How can a small protein grip a surface where oily side chains lie among charged ones? The target here, a peroxiredoxin family protein, poses that problem at a mostly helical site: covering its leucines, isoleucines and phenylalanine can pay, but cutting nearby glutamates off from water has a cost.

The target sequence is: MKGEKEANVQPKLELQEVVPYLNLPSSKGMDVNLWDFKQRKNLVLIFHHGRACPHCRKKLKELAGVYKEIQALEAEILAVSFDNFEDAKKQGEEDGLPFPLLLDQSRATTERFTFIDKSRSLPFPTVFITDKFGALRYQKIAEEAIELPNAIEILRWLIFIESECPECSHL

The starting binder, an 85-residue miniprotein, is: MAEPHVRARAEGGTLFAPIEYTPRRGRTVEVTLVLELDSIRILTSREAKRARARAVREAVRSGRPVSDEVEVDGHRLRIRVRVRR

The two are predicted to dock like this:
């Protein structure tokens, strides 16, 4: 039954289109602007429930474990929640997260990218992967964080992006 | 299959990443990349990109599977290409 409902969900973003603008405060004390990554980095954007979510923390710690590999694929991870600065800072320190945790207290950025679960007042857990031009290559909107792709699956998408073959289009 | 479906597994420190490409005008090509996880940076090198492109062209031209290896700065990548229906 859930598979039918998930199949009927219409995402807000279209594959191959440039993702919306993002400029958010971070757990590291500096704002992070999506444009700073254009033409330099592929992006993994994660909308999650924040410090109070064990499954979310597990997913982010998995990504931390392969962060060097993600960076070697010329990519960065940006994780967005509704947490305040103190909780995000604690999460980053407690979990050893090397990437910024972004704070969407107005919820406006989350609404542009994905959906808010009204029953919880939290974002639906969501992963986006973009190439260096900011074009959307992958998206998954989930009911629960455990349904999001694991770190190896995210690496596979980054490997694909970096392994694209122009000559394959002429086959 | 308008867009590639990527599946990968890790065995110890070795990553197996089969990638299928289905171009608009052509046959599906399966490219399997085999490398150590700590060597993943080789994938962005010019040498590795050229080797993948050569292997794909040869597999399509010949209709036969193609294997190649590339080494850059001590990192090694094995490339296996098959043309699928």
């Amino acid at each position: 039954m859930k598979g039918e409902k998930e199949a009927n969900v219409q995402p807000k973003l279209e594959l191959q289109e440039v993702v919306p603008y993002l400029n958010l405060p971070s757990s590291k004390g500096m704002d992070v602007n999506l444009w700073d990554f254009k033409q330099r980095k592929n992006l993994v954007l994660i909308f999650h429930h924040g410090r109070a979510c064990p499954h979310c923390r597990k997913k982010l710690k998995e990504l931390a474990g392969v962060y060097k590999e993600i960076q070697a694929l010329e990519a960065e991870i940006l994780a967005v929640s509704f947490d305040n600065f103190e909780d995000a800072k604690k999460q980053g320190e407690e979990d050893g997260l090397p990437f910024p945790l972004l704070l969407d207290q107005s919820r406006a950025t989350t609404e542009r990218f994905t959906f808010i679960d009204k029953s919880r007042s939290l974002p639906f857990p969501t992963v986006f992967i973009t190439d260096k031009f900011g074009a959307l290559r992958y998206q998954k909107i989930a009911e629960e964080a455990i349904e999001l792709p694991n770190a190896i699956e995210i690496l596979r998408w980054l490997i694909f992006i970096e392994s694209e073959c122009p000559e394959c289009s002429h086959l | 299959m308008a867009e590639p479906h990527v599946r990968a597994r890790a065995e110890g420190g070795t990553l197996f990443a089969p990638i299928e490409y289905t171009p608009r005008r052509g046959r599906t090509v399966e490219v399997t990349l085999v490398l150590e996880l700590d060597s993943i940076r080789i994938l962005t090198s010019r040498e590795a990109k050229r080797a993948r492109a050569r292997a794909v062209r040869e597999a399509v031209r010949s209709g036969r599977p193609v294997s190649d290896e590339v080494e850059v700065d001590g990192h090694r990548l094995r490339i296996r290409v098959r043309v699928r229906r």

All structures and binding outcomes here are computed estimates, and none has been measured. Each round edits the binder's running best, initially this starting design.

Is the Arg41Ile variant predicted to be a tighter or a looser binder than the running best? Looser, so the edit is dropped. Arg41, in the binder's first helix, rests against target Ala72. The variant has no reliable placement, so contacts cannot explain the loss, though the position may prefer a polar side chain.

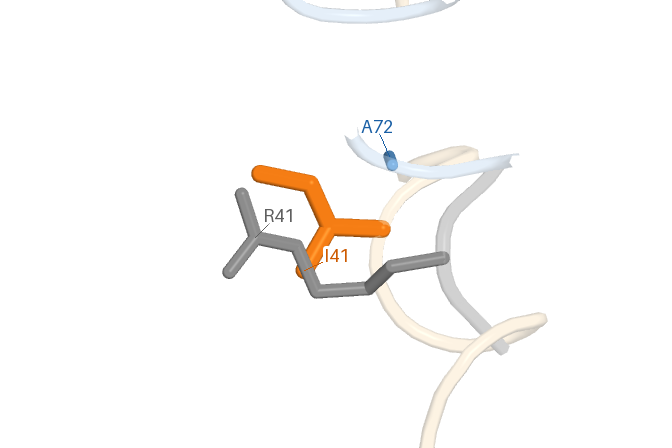
Arg41Ile is shown beside target Ala72, with the old side chain gray, the new one orange and the target's residues blue. Throughout, dashed lines are the polar contacts of just the one model drawn; a bond that most other predictions lack is treated as absent in the text.

Judge the variant with Pro4Phe, Leu15Tyr and Arg52Leu: does predicted binding drop? Yes, it drops. In the binder, loop residue Pro4 meets target Phe160, strand residue Leu15 grazes target Ile152 and Ile159, and second-helix Arg52 hydrogen-bonds to the backbone of target Glu162. A leucine side chain cannot make that bond, but with the variant's placement uncertain, no single edit can be blamed.

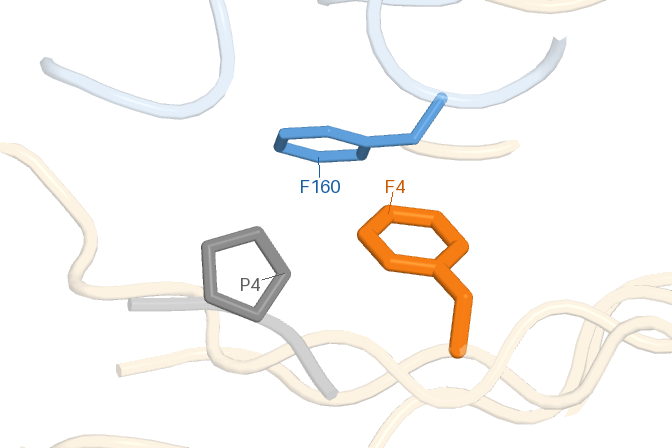
Pro4Phe is shown near target Phe160, with the variant laid onto the earlier design's pose.

Is the target expected to be bound less tightly after Glu3Phe, Arg7Gly and Arg52Gln? Yes, less tightly. Binder loop residues Glu3 and Arg7 only brush target Trp157 and Arg156, respectively. Glutamine may be too short to replace Arg52 against target Glu162 and Ser163, but no trustworthy pose emerges to test that idea.

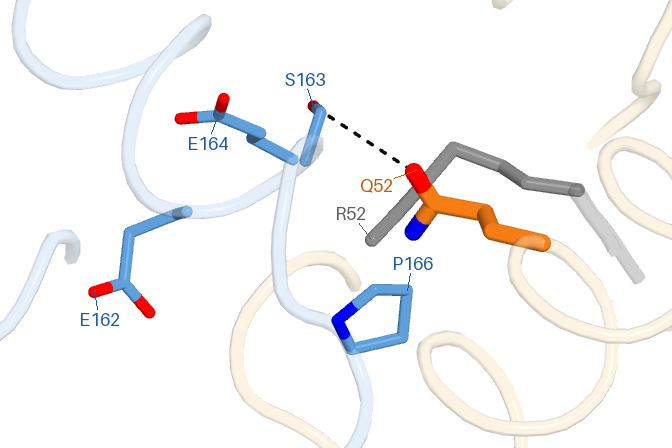
Arg52Gln is shown with target Glu162, Ser163, Glu164 and Pro166.

Would Arg7Ala and Leu15Phe make the binder better? Probably not; predicted binding looks unchanged. Ala7 gives up a faint contact with target Arg156, while the larger Phe15 settles against target Arg156 and Ile159. Added contact need not bring a net gain, and the starting design remains the running best.

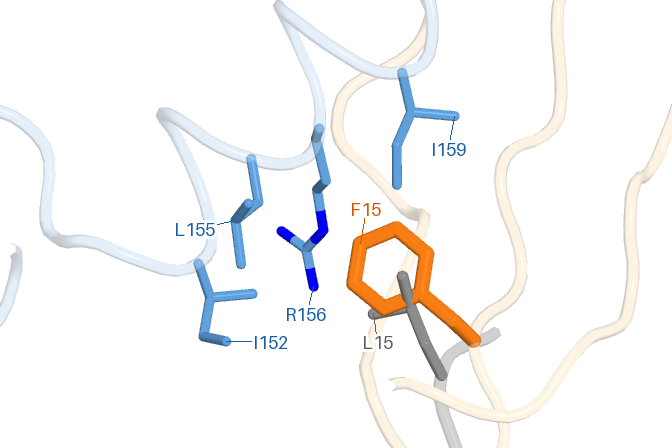
Leu15Phe is shown with target Ile152, Leu155, Arg156 and Ile159.

Suppose you need a binder at least as good as the running best. Does the variant with Ile19Phe and Pro23Leu clear that bar? Yes, it is predicted to surpass it, and both edits carry forward. On the binder's second strand, Ile19 meets target Phe160, whereas Phe19 also reaches Ile159. Leu23 keeps proline's contact with target Leu171 but not Cys168. Broader cover of the oily patch plausibly helps, though neither edit is tested alone.

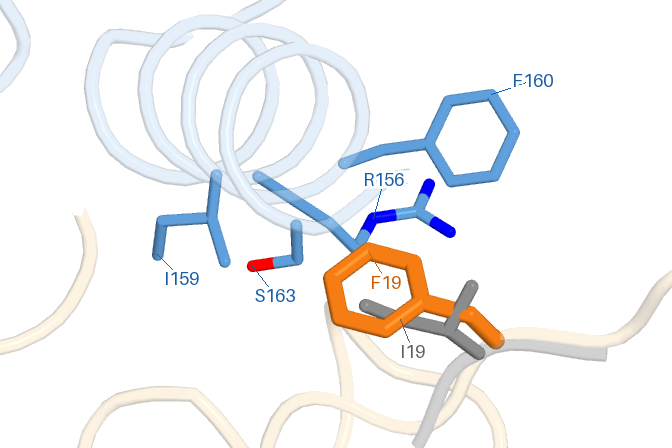
Ile19Phe is shown with target Arg156, Ile159, Phe160 and Ser163.

With Leu33His, Leu37Glu and Asp38Ala, is the modelled binding tighter or looser? Looser. His33, on the binder's third strand, turns a faint contact with target Ser163 into a hydrogen bond. However, binder loop positions 37 and 38 lose touch with target Glu69. Replacing Leu37 with a negative charge near that glutamate may outweigh the new bond.

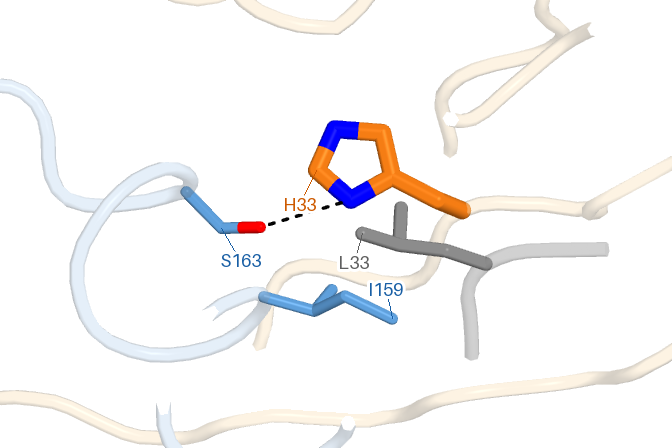
Leu33His is shown with target Ile159 and Ser163.

Consider Tyr21Trp, Arg41Ser and Val56Ile together: does predicted binding drop? No, it climbs, and this becomes the running best. On the binder's second strand, Tyr21 by now only grazes target Cys165, while tryptophan's larger ring system lies against target Phe160, Ser163 and Glu164. Ser41 draws back from target Ala72, and Ile56, like valine, meets target Cys168. Tryptophan is a plausible contributor, but the credit belongs to the set.

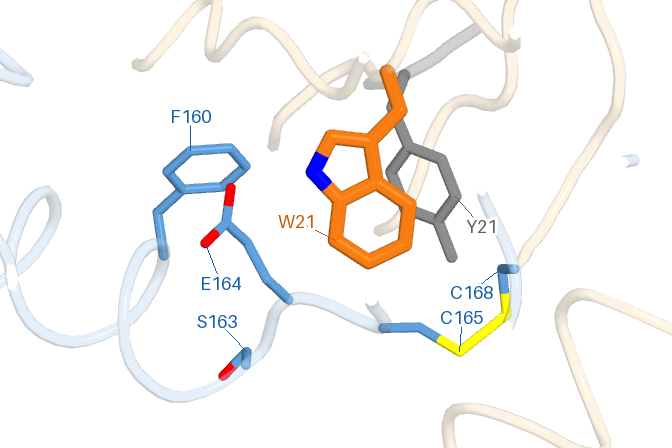
Tyr21Trp is shown with target Phe160, Ser163, Glu164, Cys165 and Cys168.

Will the target be bound less tightly after Thr44Met? No, more tightly by the prediction, so the edit is kept. Thr44, in the binder's first helix, scarcely reaches target Ala72, Glu74 and Glu162. Methionine lies against target Leu73, Glu74 and Glu162. Its long, flexible, uncharged chain probably suits both the leucine and the carbon stems of the glutamates.

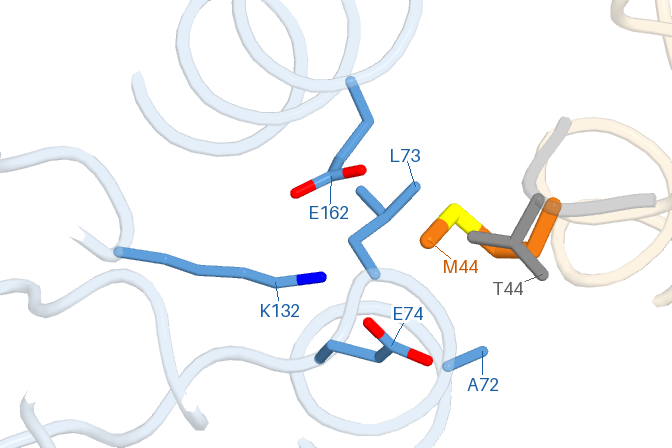
Thr44Met is shown with target Ala72, Leu73, Glu74, Lys132 and Glu162.

Would Ala10Val and Val60Ala improve the binder? Probably, yes: predicted binding rises, and both carry forward. Position 10, on the binder's first strand, still meets target Ile152, and position 60, in its second helix, still meets target Leu171. Binder Arg25 loses touch with that leucine. One side chain grows and another shrinks, perhaps refining the fit, but the contacts do not explain the gain.

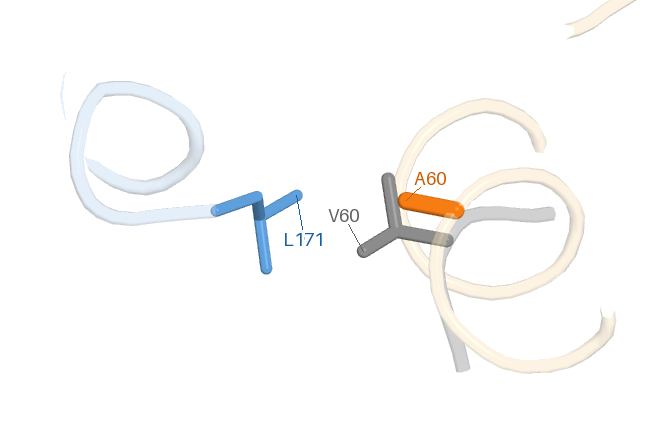
Val60Ala is shown beside target Leu171.

Does the Leu37Phe variant at least match the running best? No, it is predicted to fall far short. Leu37 rests against target Glu69, but phenylalanine leaves it and only skims target Ile159. The binder shifts, with Ala8 losing its backbone hydrogen bond to target Glu153 and Val10 leaving target Ile152. The ring seems too bulky for leucine's place.

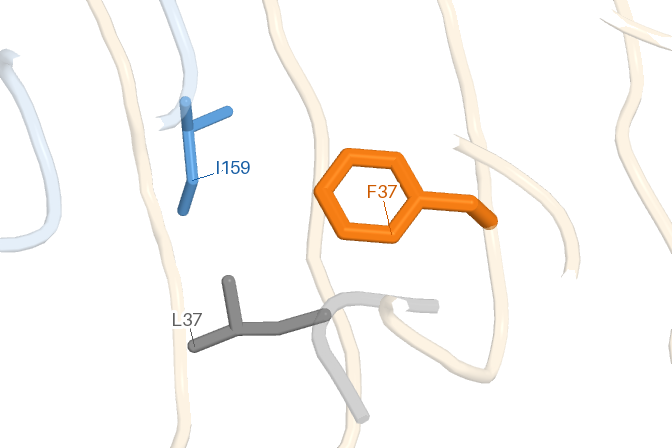
Leu37Phe is shown near target Ile159, with the old binder laid onto the new pose.

Do Leu37Phe and Met44Ile together give a tighter or a looser binder? Far looser, in the prediction. Ile44 keeps methionine's partners and adds target Ala72, yet Phe37 again leaves target Glu69, and the pose shifts at the expense of binder Ala8 and Val10. The previous round suggests that Leu37Phe is enough to cause this.

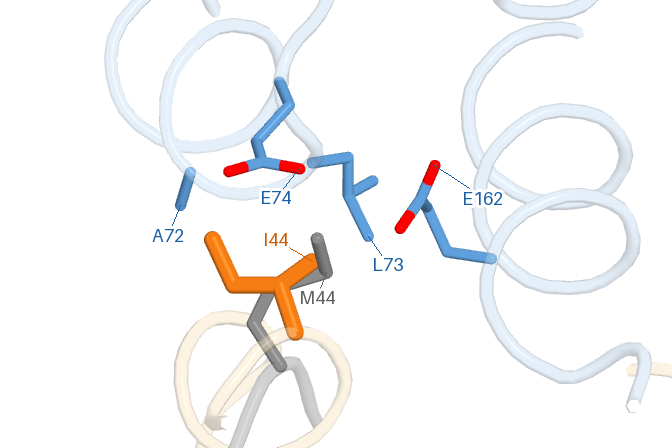
Met44Ile is shown with target Ala72, Leu73, Glu74 and Glu162.

Now judge Val6Leu with Met44Ile: does computed binding drop? Yes, steeply. Binder loop position 6 grazes target Arg156 with either side chain, while Ile44 keeps target Glu74 and Glu162 but loses Leu73. Isoleucine, like threonine, branches close to the backbone and may lack methionine's flexible reach, although this round alone cannot separate the edits.

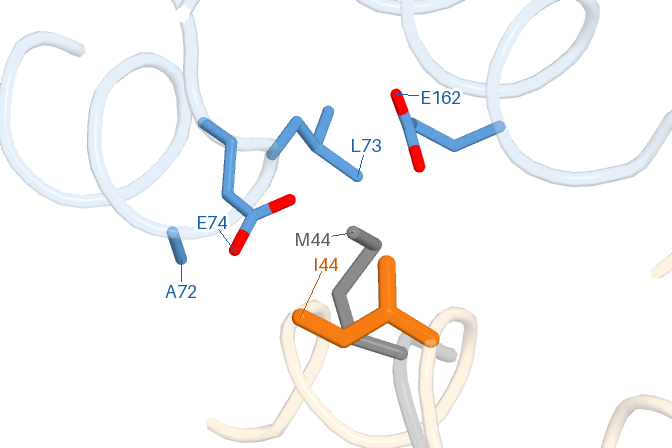
Met44Ile is shown among target Ala72, Leu73, Glu74 and Glu162.

Is the target predicted to be held less tightly after Val6Leu alone? No, about equally tightly, and the running best stands. Val6 brushes target Glu153 and Arg156, whereas Leu6 makes a backbone hydrogen bond to that arginine, without evident benefit. This points to Met44Ile as the likely source of the previous round's loss.

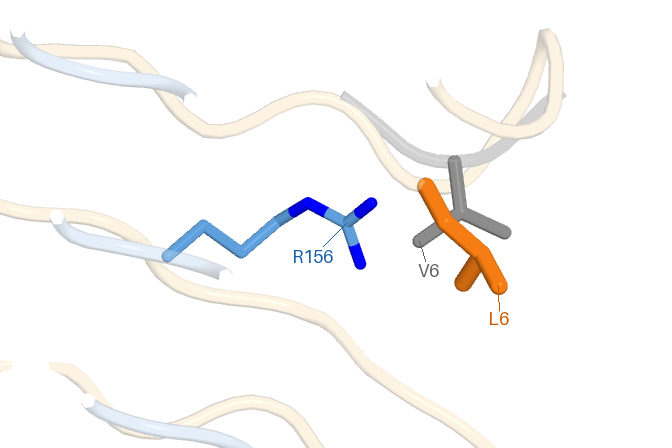
Val6Leu is shown beside target Arg156.

Would Val6Leu and Leu37Phe make the binder better? Probably not; its predicted binding looks far worse. Leu6 now lies against target Arg156 and Ile159, and Phe37 trades target Glu69 for Ile159. But the pose shifts, and binder Ala8 and Pro18 lose their backbone hydrogen bonds to target Glu153 and Arg156. New oily contacts apparently cannot repay that displacement.

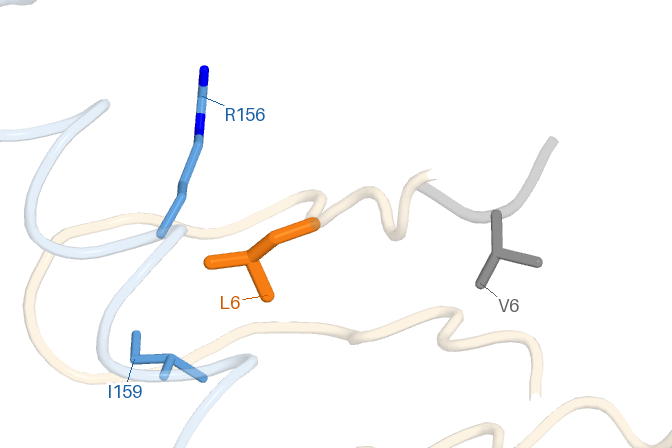
Val6Leu is shown with target Arg156 and Ile159, with the old binder laid onto the new pose.

Does Leu43Val clear the bar set by the running best? Yes, it roughly matches it in the prediction, though a tie is not carried forward. Either side chain reaches target Ile159 from the binder's first helix. Elsewhere, binder Leu15 gains contact with that isoleucine while Arg57 loses its salt bridge to target Glu167, so small changes may cancel.

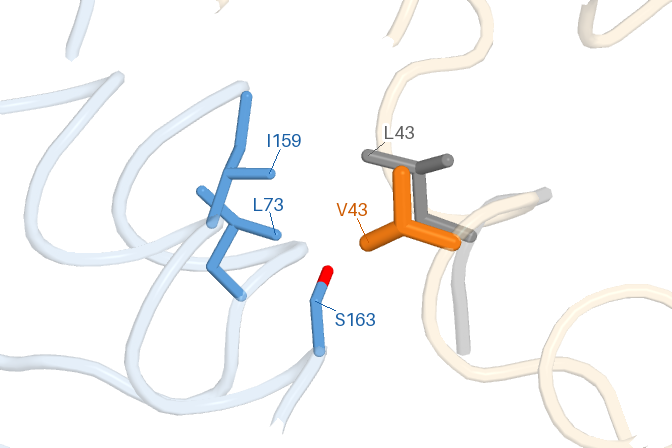
Leu43Val is shown with target Leu73, Ile159 and Ser163.

Is the variant with Val6Leu and Ile40Leu expected to bind more tightly or more loosely? Far more loosely. Ile40, in the binder's first helix, spans target Glu69, Leu73 and Ile159. Leucine misses Ile159, and binder Leu37 loses target Glu69. Leu6 makes the same backbone bond as in its neutral round, so the altered branching at position 40 is the likely cause.

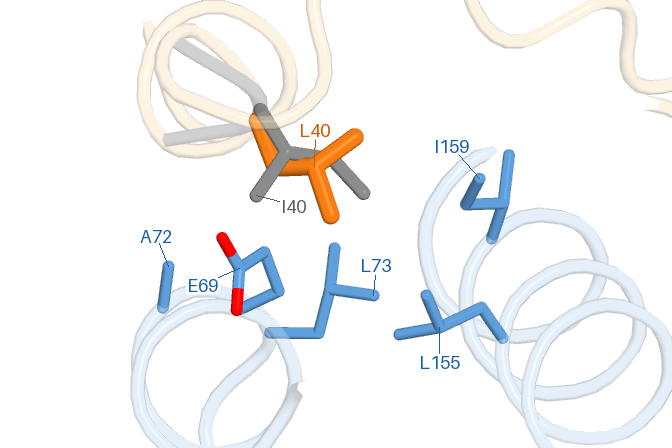
Ile40Leu is shown with target Glu69, Ala72, Leu73, Leu155 and Ile159.

Take Met44Ile with Ser45Thr: does predicted binding fall? Yes, sharply. Ile44 meets target Leu73 and Glu74 but loses Glu162, while binder loop position 45 has no lasting target contact before or after. The backbone hydrogen bonds from binder Ala8 and Pro18 also vanish. Met44Ile is again the suspect, although Ser45Thr is never tested alone.

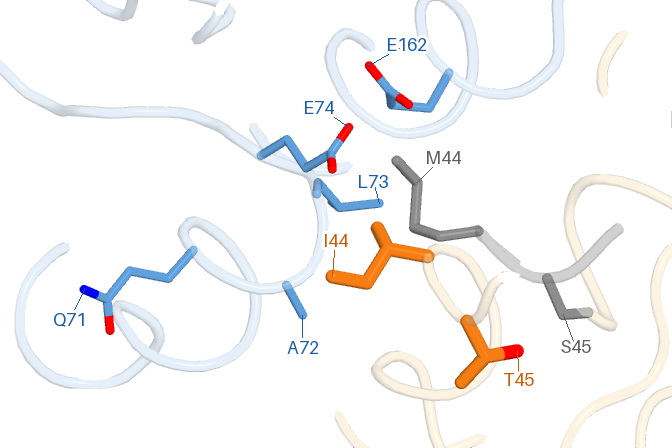
Met44Ile and Ser45Thr are shown with target Gln71, Ala72, Leu73, Glu74 and Glu162.

The best design overall comes from the ninth round and is predicted to bind far better than the start, with a confidently modelled interface. It carries Ala10Val, Ile19Phe, Tyr21Trp, Pro23Leu, Arg41Ser, Thr44Met, Val56Ile and Val60Ala.

Its sequence is: MAEPHVRARVEGGTLFAPFEWTLRRGRTVEVTLVLELDSISILMSREAKRARARAIREAARSGRPVSDEVEVDGHRLRIRVRVRR

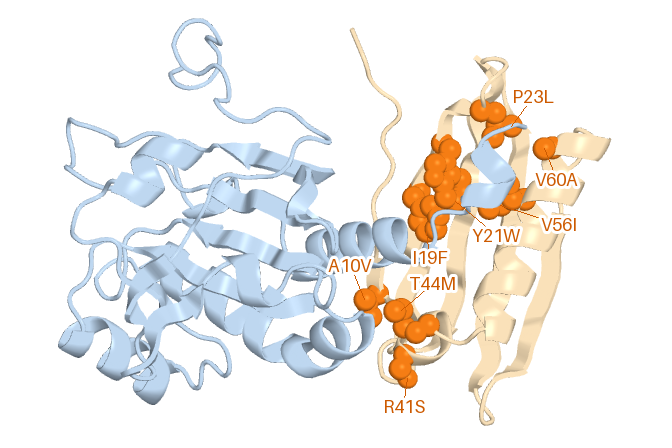
The whole final complex is shown with the target pale blue, the binder pale orange and the side chains that differ from the start as orange spheres.

What, then, does this target want? The predictions favor large aromatic rings at binder positions 19 and 21, covering target Ile159, Phe160 and Ser163. Around target Glu69 and Leu73 they favor nonpolar side chains of particular shapes: binder Leu37, Ile40 and the long, unbranched Met44. Binder position 43 is more forgiving, accepting leucine or valine.

At the edges, the favored design sets Val10 against target Ile152, Ile56 against target Cys168, and Leu23 and Ala60 against target Leu171. Backbone hydrogen bonds from binder Ala8, Pro18 and Arg24 appear to hold the alignment. Long basic side chains serve the polar rim, where binder Lys49 and Arg57 pair with target Glu162 and Glu167, and binder Arg52 hydrogen-bonds to target Ser163 and the Glu162 backbone.

The predictions argue most directly against phenylalanine at binder position 37. From combined edits, they also caution against glutamate there, leucine at 40, isoleucine at 44 and replacing Arg52, while isoleucine at 41 fares poorly even alone. They favor extra nonpolar contact where it fits without pushing the binder off its backbone hydrogen bonds.